# Reshaping a minibinder against a lancelet protein

The binder covers a patch of loops and neighbouring strands on EGF-like repeat and discoidin I-like domain-containing protein 3 from Branchiostoma floridae. The sequence shown may be a single domain of that protein.

Target sequence: MESGAIPDGHITASTTHPDCATSKARPHSLEESLTSQGGWAGAWCAAHPLNTNQWLQVDVGAETTVAGVITQGRSSDTYLQRVTSYKLRFSRDGSTWSTYLDKLGREKVFSGNTDQDTEVRHLLDPLVTARYVRFWPQTWTGHISMRVEVLGQDCTGD

The starting design has 69 residues and meets this surface with its second and third helices.

Starting design: MIEELIELLEEFEREAKDDPSARLVAKSHRDTYREILKQRPGSKKYERRVAGLIADIRLSLAYLRRKNQ

Predicted complex (target, then binder):
């Protein structure tokens, strides 16, 4: 398996809560001890207001065939926060976006996380060629907080 | 602490009733509350989770009130 590490500057968001950081959106990021320093939370978390206009964007570095996604909730036994359903948007250029559709031509709603740490994986059929992937939370428990991964065609195995 | 949490939940739900975005937030808080109730009352985990949700609702409520000005 290739290293799945995406440089911190390649993960951006609509907003980020002061206790959180987009660099913590990586799978299996851990919540740190409580300190006065920001960015200690074990996930990316949106800032207030919490609404369906929040998003987390992954730049995979080049146009690639996206085969799927993985999500986790916030790495915390105290803060029960997770995205429970979301949509996906894709872009080749960062400006023109397409929303992933279901078989009836409606925007696909993916089931998200039901606990804090279990990875939930979705494979895409059809596959999508894109460079930018936006996770677009629709429902959540506690707060809009998530850890994510984008699976390229080579990352799903041969 | 549980009494304060319940009062804040209900207060937020009342103020959010006519705002679809705020209703989603209210539902998320209520869902977390239900999950907390699965823990043994008085345990350290229960108390931390109650305190965390109180803080979250207070922030949500402050934002909602600014929006409504």

All structures and outcomes here are computed, not measured. Each step alters the working design, the best so far, and is judged against it.

## Step 1: R48W and R49E

Both binder arginines lie on helix 3. R48 hydrogen-bonds to target T78, while R49 makes a salt bridge and a backbone hydrogen bond with D77 and rests on T78 and L80. What is the call on R48W with R49E: keep, cut, or indifferent?

Prediction: Cut; modelled binding worsens. The variant has no reliable placement on the target. Losing both positive charges and putting an acid near D77 may be responsible, but the two changes cannot be separated.

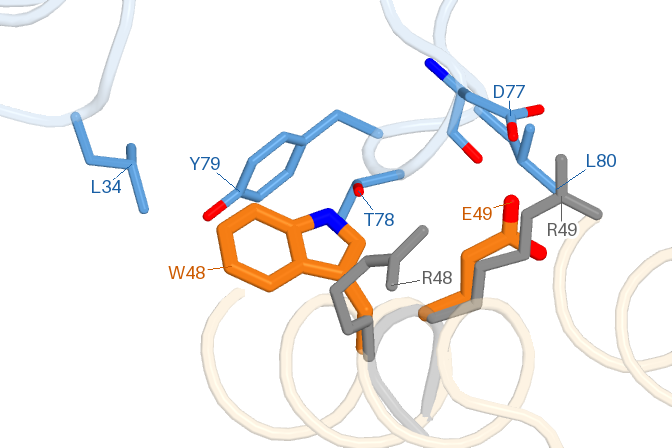
R49E and R48W, laid onto the earlier pose near target D77, T78 and L80, with old side chains gray, new ones orange and target residues blue. Each close-up shows one of several predicted models, with close polar atoms joined by dashes; only those that persist from model to model count as bonds in the text.

## Step 2: S21D and R49Y

Binder S21, on helix 2, grazes target L50 and N51, and R49 lies against D77, T78 and L80. Are S21D and R49Y predicted to strengthen the binder's hold?

Prediction: Yes, and both enter the working design. D21 settles against N51, and Y49 covers D77, T78 and L80. Binder R48 gains a hydrogen bond to the D77 backbone and S60 one to H48, although K45 loses its salt bridge with D77. The ring seems an adequate substitute for arginine, but either change could supply the gain.

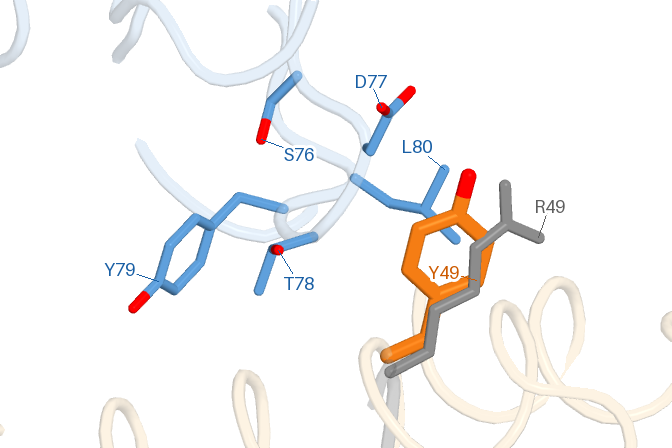
R49Y beside target D77, T78 and L80.

## Step 3: R34N

Binder R34, on helix 2, has no lasting contact with the target. Is R34N expected to be affinity-enhancing or affinity-reducing?

Prediction: Expected to be reducing, so R34 stays. N34 makes no lasting contact either, and binder S60 loses its bond to target H48. Local contacts do not explain this; asparagine's poor fit to helices may contribute.

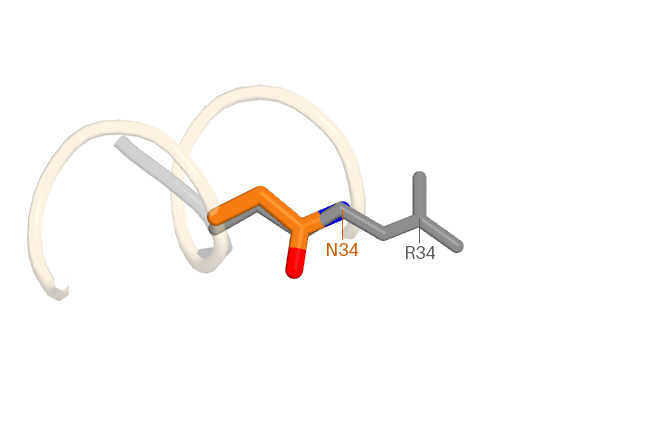
R34N, with no target residue close enough to draw.

## Step 4: D56Y

Binder D56, on helix 3, hydrogen-bonds to target Q81. Would D56Y make the binder better?

Prediction: Probably not; it looks worse and is dropped. Y56 lies against target H48 and H143 and hydrogen-bonds to H143 and the G142 backbone. However, the Q81 bond disappears, as do binder R48's bond to D77, S60's bond to H48 and T32's contact with L80. The ring may win its contacts by unsettling others.

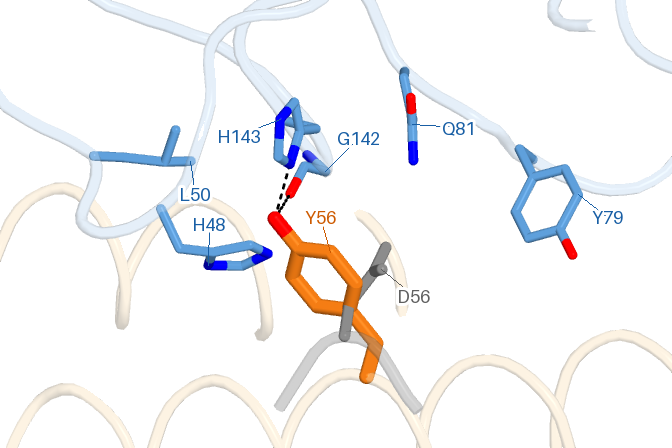
D56Y among target H48, Q81, G142 and H143.

## Step 5: I36W

Binder I36, on helix 2, only brushes target L80. If you tried I36W, what outcome for binding would you anticipate?

Prediction: A large decline, so I36 remains. No dependable bound arrangement emerges. Tryptophan may be too bulky for the space beside L80 or for the binder's own packing.

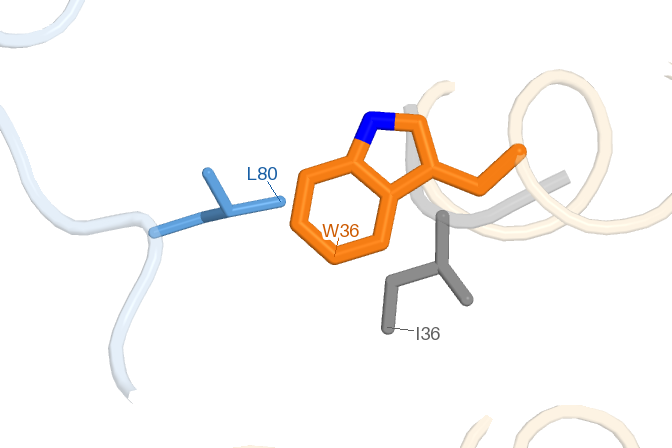
I36W laid onto the earlier pose, next to target L80.

## Step 6: S28G and L59E

Binder S28, on helix 2, sits against target W140, T141 and G142, with a hydrogen bond to W140 and a backbone-to-backbone bond with G142. L59, on helix 3, leans on target H48. Should S28G with L59E be kept, cut, or met with indifference?

Prediction: Keep; computed binding improves greatly, and both are carried forward. G28 retains the backbone bond, while E59 touches and hydrogen-bonds to both H17 and H48. Binder S60's bond to H48 is lost. Glycine may let the helix approach closely, and a carboxylate is a natural partner for histidines, but their shares of the gain are unknown.

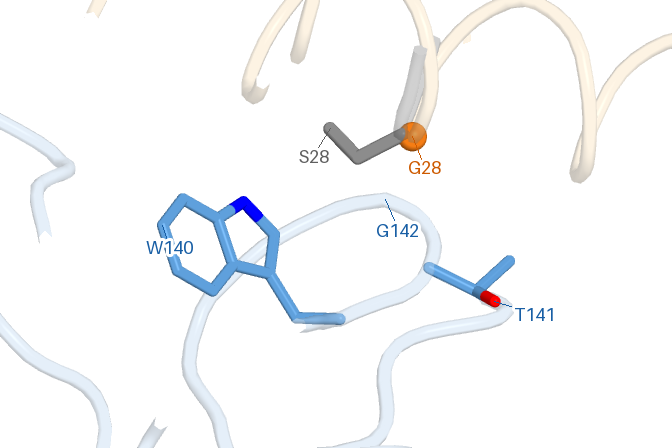
S28G facing target W140, T141 and G142.

## Step 7: I36V and E59K

Binder I36 is at the fringe of target L80, and E59 bonds to H17 and H48. In the model, do I36V and E59K tighten the binder's grip?

Prediction: No, binding gets much weaker, and neither is kept. V36 still just reaches L80. K59 finds a salt bridge with target D19 but gives up both histidines. That exchange is the likelier cause, though this step does not isolate it.

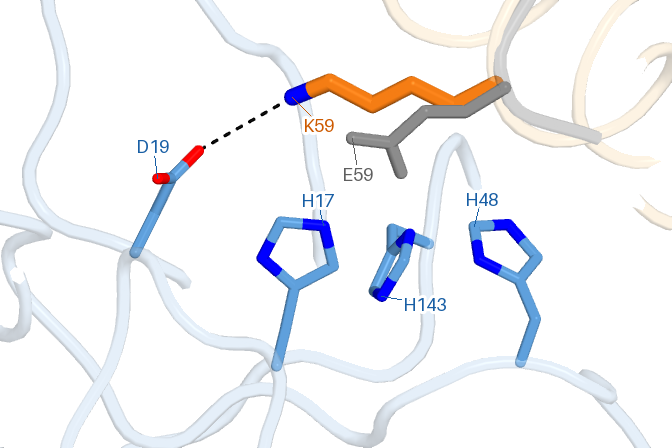
E59K near target H17, D19 and H48.

## Step 8: G52E

Binder G52, on helix 3, makes glancing contact with target T78 and Y79. Should G52E be expected to raise affinity or lower it?

Prediction: Expected to lower it sharply, so glycine stays. The model cannot place this variant with confidence. A long, charged side chain may fit poorly where the helix passes close to the loop.

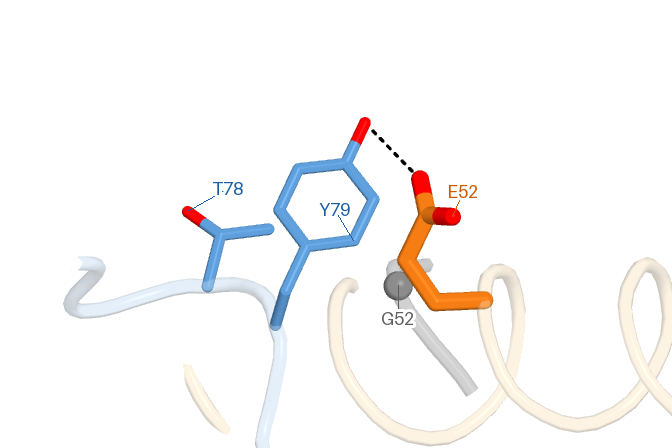
G52E beside target T78 and Y79.

## Step 9: Y49N

Binder Y49 spreads across target D77, T78 and L80. Would Y49N give a better binder?

Prediction: Probably not; it looks far worse and is discarded. N49 touches L80 and hydrogen-bonds to the backbones of T78 and L80, but binder R48 loses its bond to D77 and E59 its bond to H48. A short side chain probably covers too little of this loop, and the binder may shift to compensate.

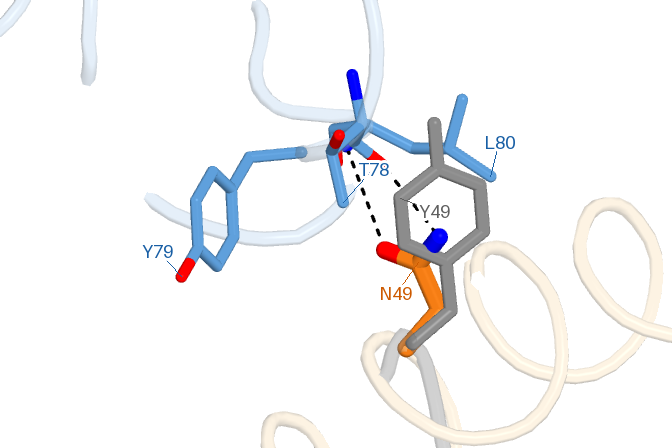
Y49N near target T78, Y79 and L80, with the old binder laid onto the new pose.

## Step 10: D21Y and G28N

Binder D21 rests on target N51, and G28 bonds backbone to backbone with G142. What would you anticipate for binding from D21Y with G28N?

Prediction: A steep decline, leaving the working design as it is. Y21 still meets N51. N28 presses on W140 and T141 and hydrogen-bonds to the W140 and G142 backbones, while binder L24 leaves W140 and V25 leaves L50. The added side chain at 28 may displace helix 2, though Y21 could also contribute.

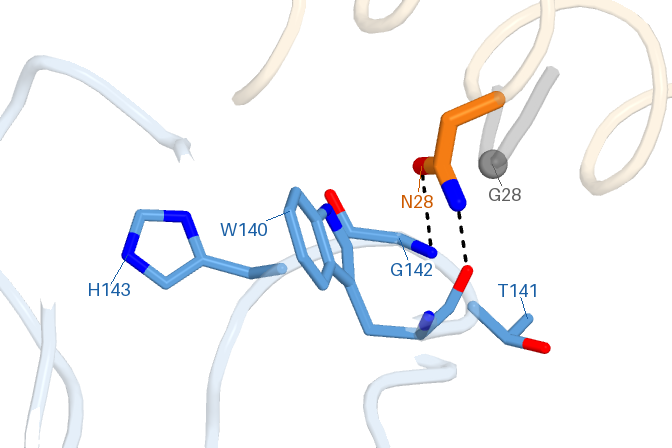
G28N against target W140, T141 and G142.

## Step 11: T32S and G52E

Binder T32, on helix 2, touches target L80 and hydrogen-bonds to the G142 backbone. G52 skims T78 and Y79. What is your call on T32S with G52E: keep, cut, or indifferent?

Prediction: Cut; modelled binding is much worse. S32 only grazes L80, T141 and G142, while E52 lies against T78 and Y79. Since G52E alone causes a large predicted drop, it is the main suspect, and little can be concluded about serine.

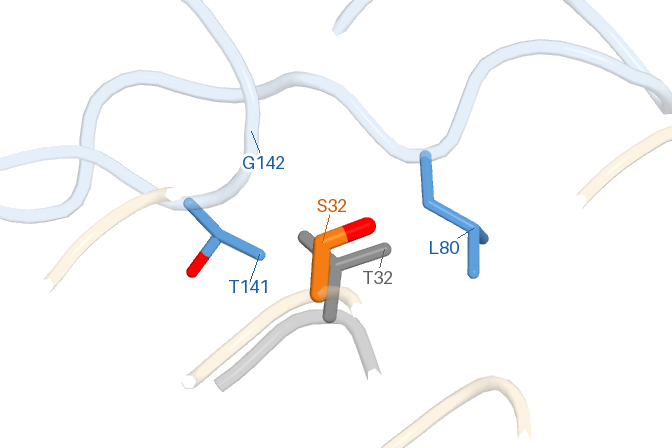
T32S near target L80, T141 and G142.

## Step 12: Y49R and Y63D

Binder Y49 covers target D77, T78 and L80, and Y63, further along helix 3, rests on H48 and P49. Are Y49R and Y63D predicted to strengthen binding?

Prediction: No, it stays roughly where it was, and the tyrosines remain. R49 makes a salt bridge and a backbone hydrogen bond with D77 and contacts T78 and L80. D63 still meets H48 and P49. Both positions seem tolerant of these replacements, unless opposite effects cancel.

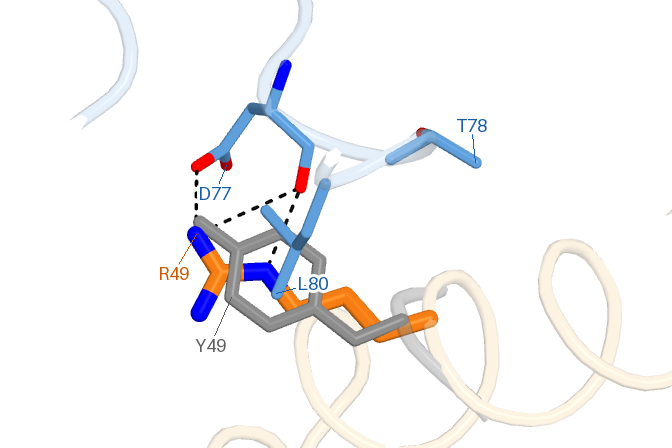
Y49R beside target D77, T78 and L80.

## Step 13: L24F

Binder L24, on helix 2, nestles against target W140. Is L24F expected to enhance affinity or reduce it?

Prediction: Expected to reduce it, so leucine is retained. F24 keeps W140 and also reaches T139, and binder D56 now touches Y79. The contacts do not account for the decline; perhaps the rigid ring fits less comfortably.

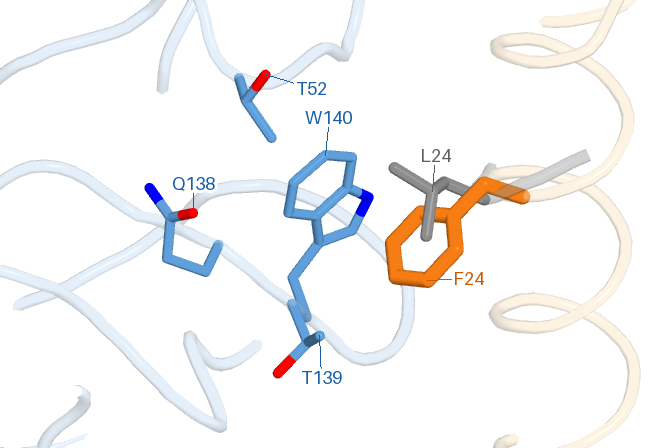
L24F next to target T139 and W140.

## Step 14: H29L

Binder H29, on helix 2, has only slight contact with target G142. Would H29L improve the binder?

Prediction: Probably, yes, and it joins the working design. L29 fits against G142. Glycine leaves its backbone exposed, and leucine may cover it more snugly than a polar ring does, while also favoring the helix.

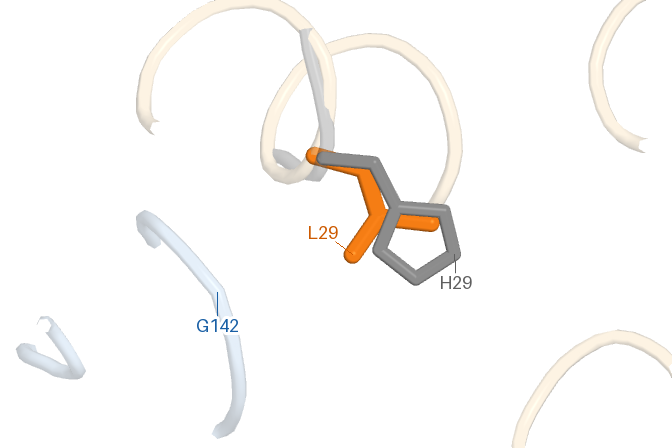
H29L facing target G142.

## Step 15: T32A

Binder T32 contacts target L80 and hydrogen-bonds to the G142 backbone. If you tried T32A, how would you expect binding to respond?

Prediction: An improvement, and the change is adopted. A32 loses the hydrogen bond and only lightly meets L80, T141 and G142, while binder R48 adds contact with D77. Alanine's small size and preference for helices may outweigh the lost bond.

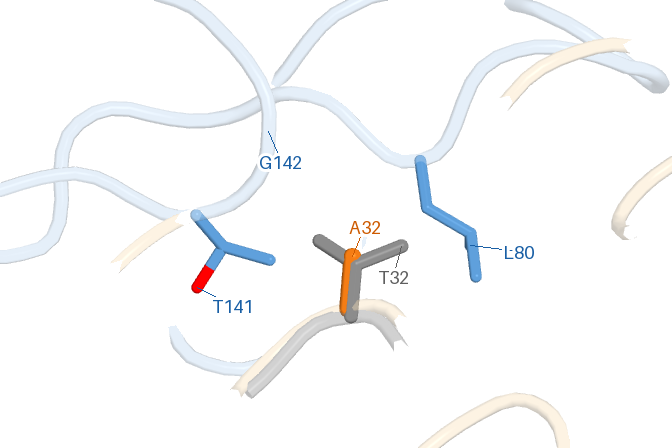
T32A among target L80, T141 and G142.

## Step 16: I36V

Binder I36 now sits against target L80. Is I36V one to keep, to cut, or to be indifferent about?

Prediction: Indifferent; computed binding is flat, and I36 stays. V36 has less contact with L80, at no apparent cost. This points to E59K as the cause of the decline in step 7, although the working design has since changed.

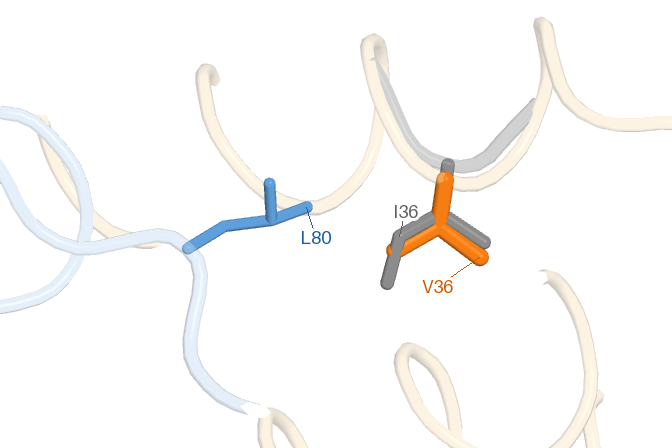
I36V beside target L80.

## Step 17: R48K and Y63F

Binder R48 touches target D77 and hydrogen-bonds to its backbone, while Y63 lies on H48 and P49. Do R48K and Y63F give a stronger predicted hold?

Prediction: No, binding is about the same, and neither is adopted. K48 stays against D77 and forms a salt bridge, while F63 keeps H48 but leaves P49. Preserving the positive charge and the ring may be enough.

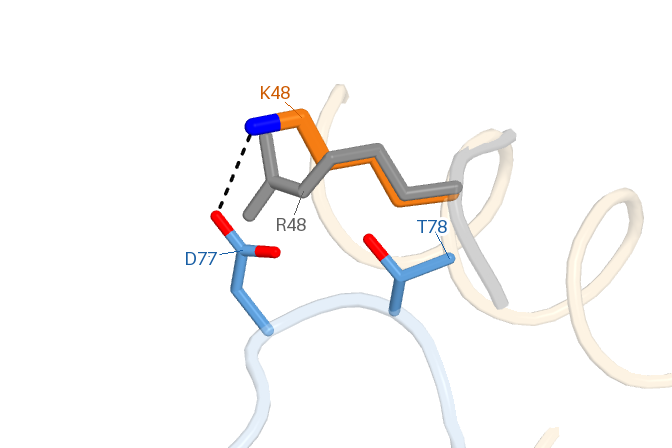
R48K near target D77 and T78.

## Step 18: E35D and S60T

Binder E35, on helix 2, contacts target L80 and forms a salt bridge with R82. S60, on helix 3, skims H48 and L50. Are E35D and S60T expected to be affinity-enhancing or affinity-reducing?

Prediction: Expected to be neither, so the working design stands. D35 keeps the salt bridge but loses L80, and T60 settles on H48. The shorter acid apparently suffices, though a small loss and gain could be offsetting each other.

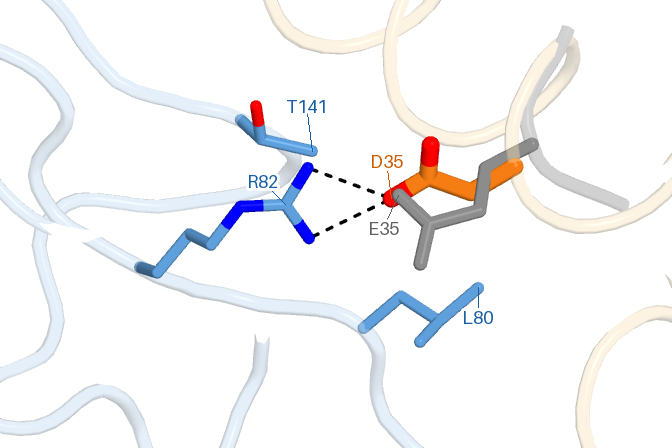
E35D near target L80 and R82.

## Step 19: Y49R

Binder Y49 still lies across target D77, T78 and L80. Would Y49R alone make the binder better?

Prediction: Probably not; it looks unchanged, and Y49 stays. R49 hydrogen-bonds to the D77 backbone and covers T78 and L80, while binder R48 loses its hold on D77. Either large side chain seems to serve, which hints that S21D contributes to the gain in step 2.

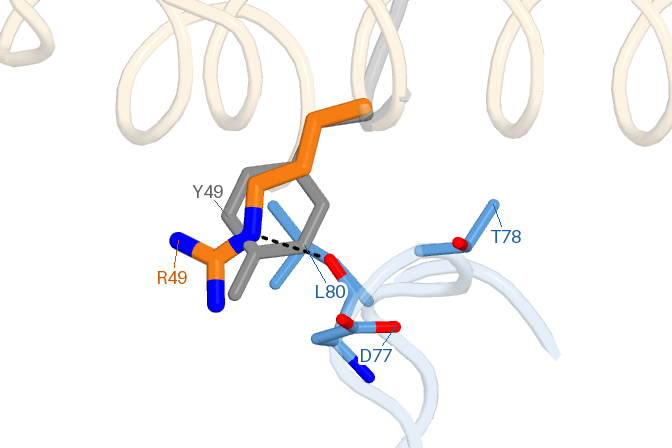
Y49R against target D77, T78 and L80.

## The resulting design

The best design overall carries S21D, S28G, H29L, T32A, R49Y and L59E. It is predicted to bind far better than the start, with a confidently modelled interface.

Final design: MIEELIELLEEFEREAKDDPDARLVAKGLRDAYREILKQRPGSKKYERYVAGLIADIRESLAYLRRKNQ

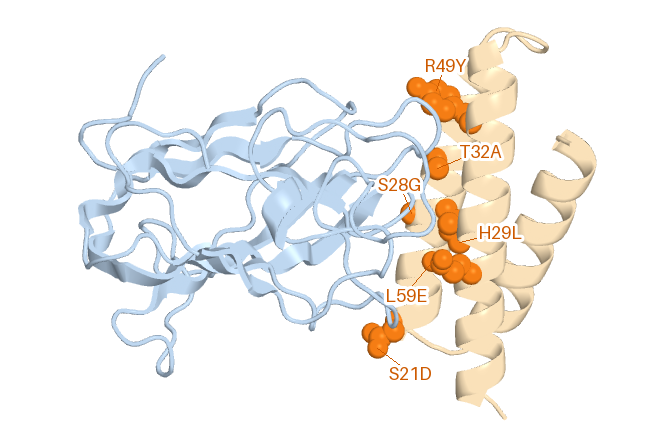
The whole final complex, with the target pale blue, the binder pale orange and side chains that differ from the start as orange spheres.

## What this target wants from a binder

Along helix 2, the predictions favor a close fit to target W140, T141 and G142: leucine at binder positions 24 and 29, alanine at 32, and glycine at 28, whose backbone bonds to G142. The favored design also sets D21 against target N51, V25 against L50, an acid at 35 opposite R82, and a modest aliphatic residue at 36 beside L80.

Along helix 3, they favor a positive residue at binder position 48 near target D77, tyrosine or arginine at 49 across T78 and L80, and glycine at 52. Aspartate at 56 pairs with target Q81, and glutamate at 59 with H17 and H48. Position 63 appears tolerant. Support for the choices at 21, 28, 48, 59 and 63 comes from paired changes and is less certain.

The predictions disfavor larger side chains at binder positions 24, 36, 52 and 56, asparagine at 34 or 49, and probably asparagine at 28 and lysine at 59. Extra contacts alone are a poor guide, since several variants gain them and still lose predicted affinity.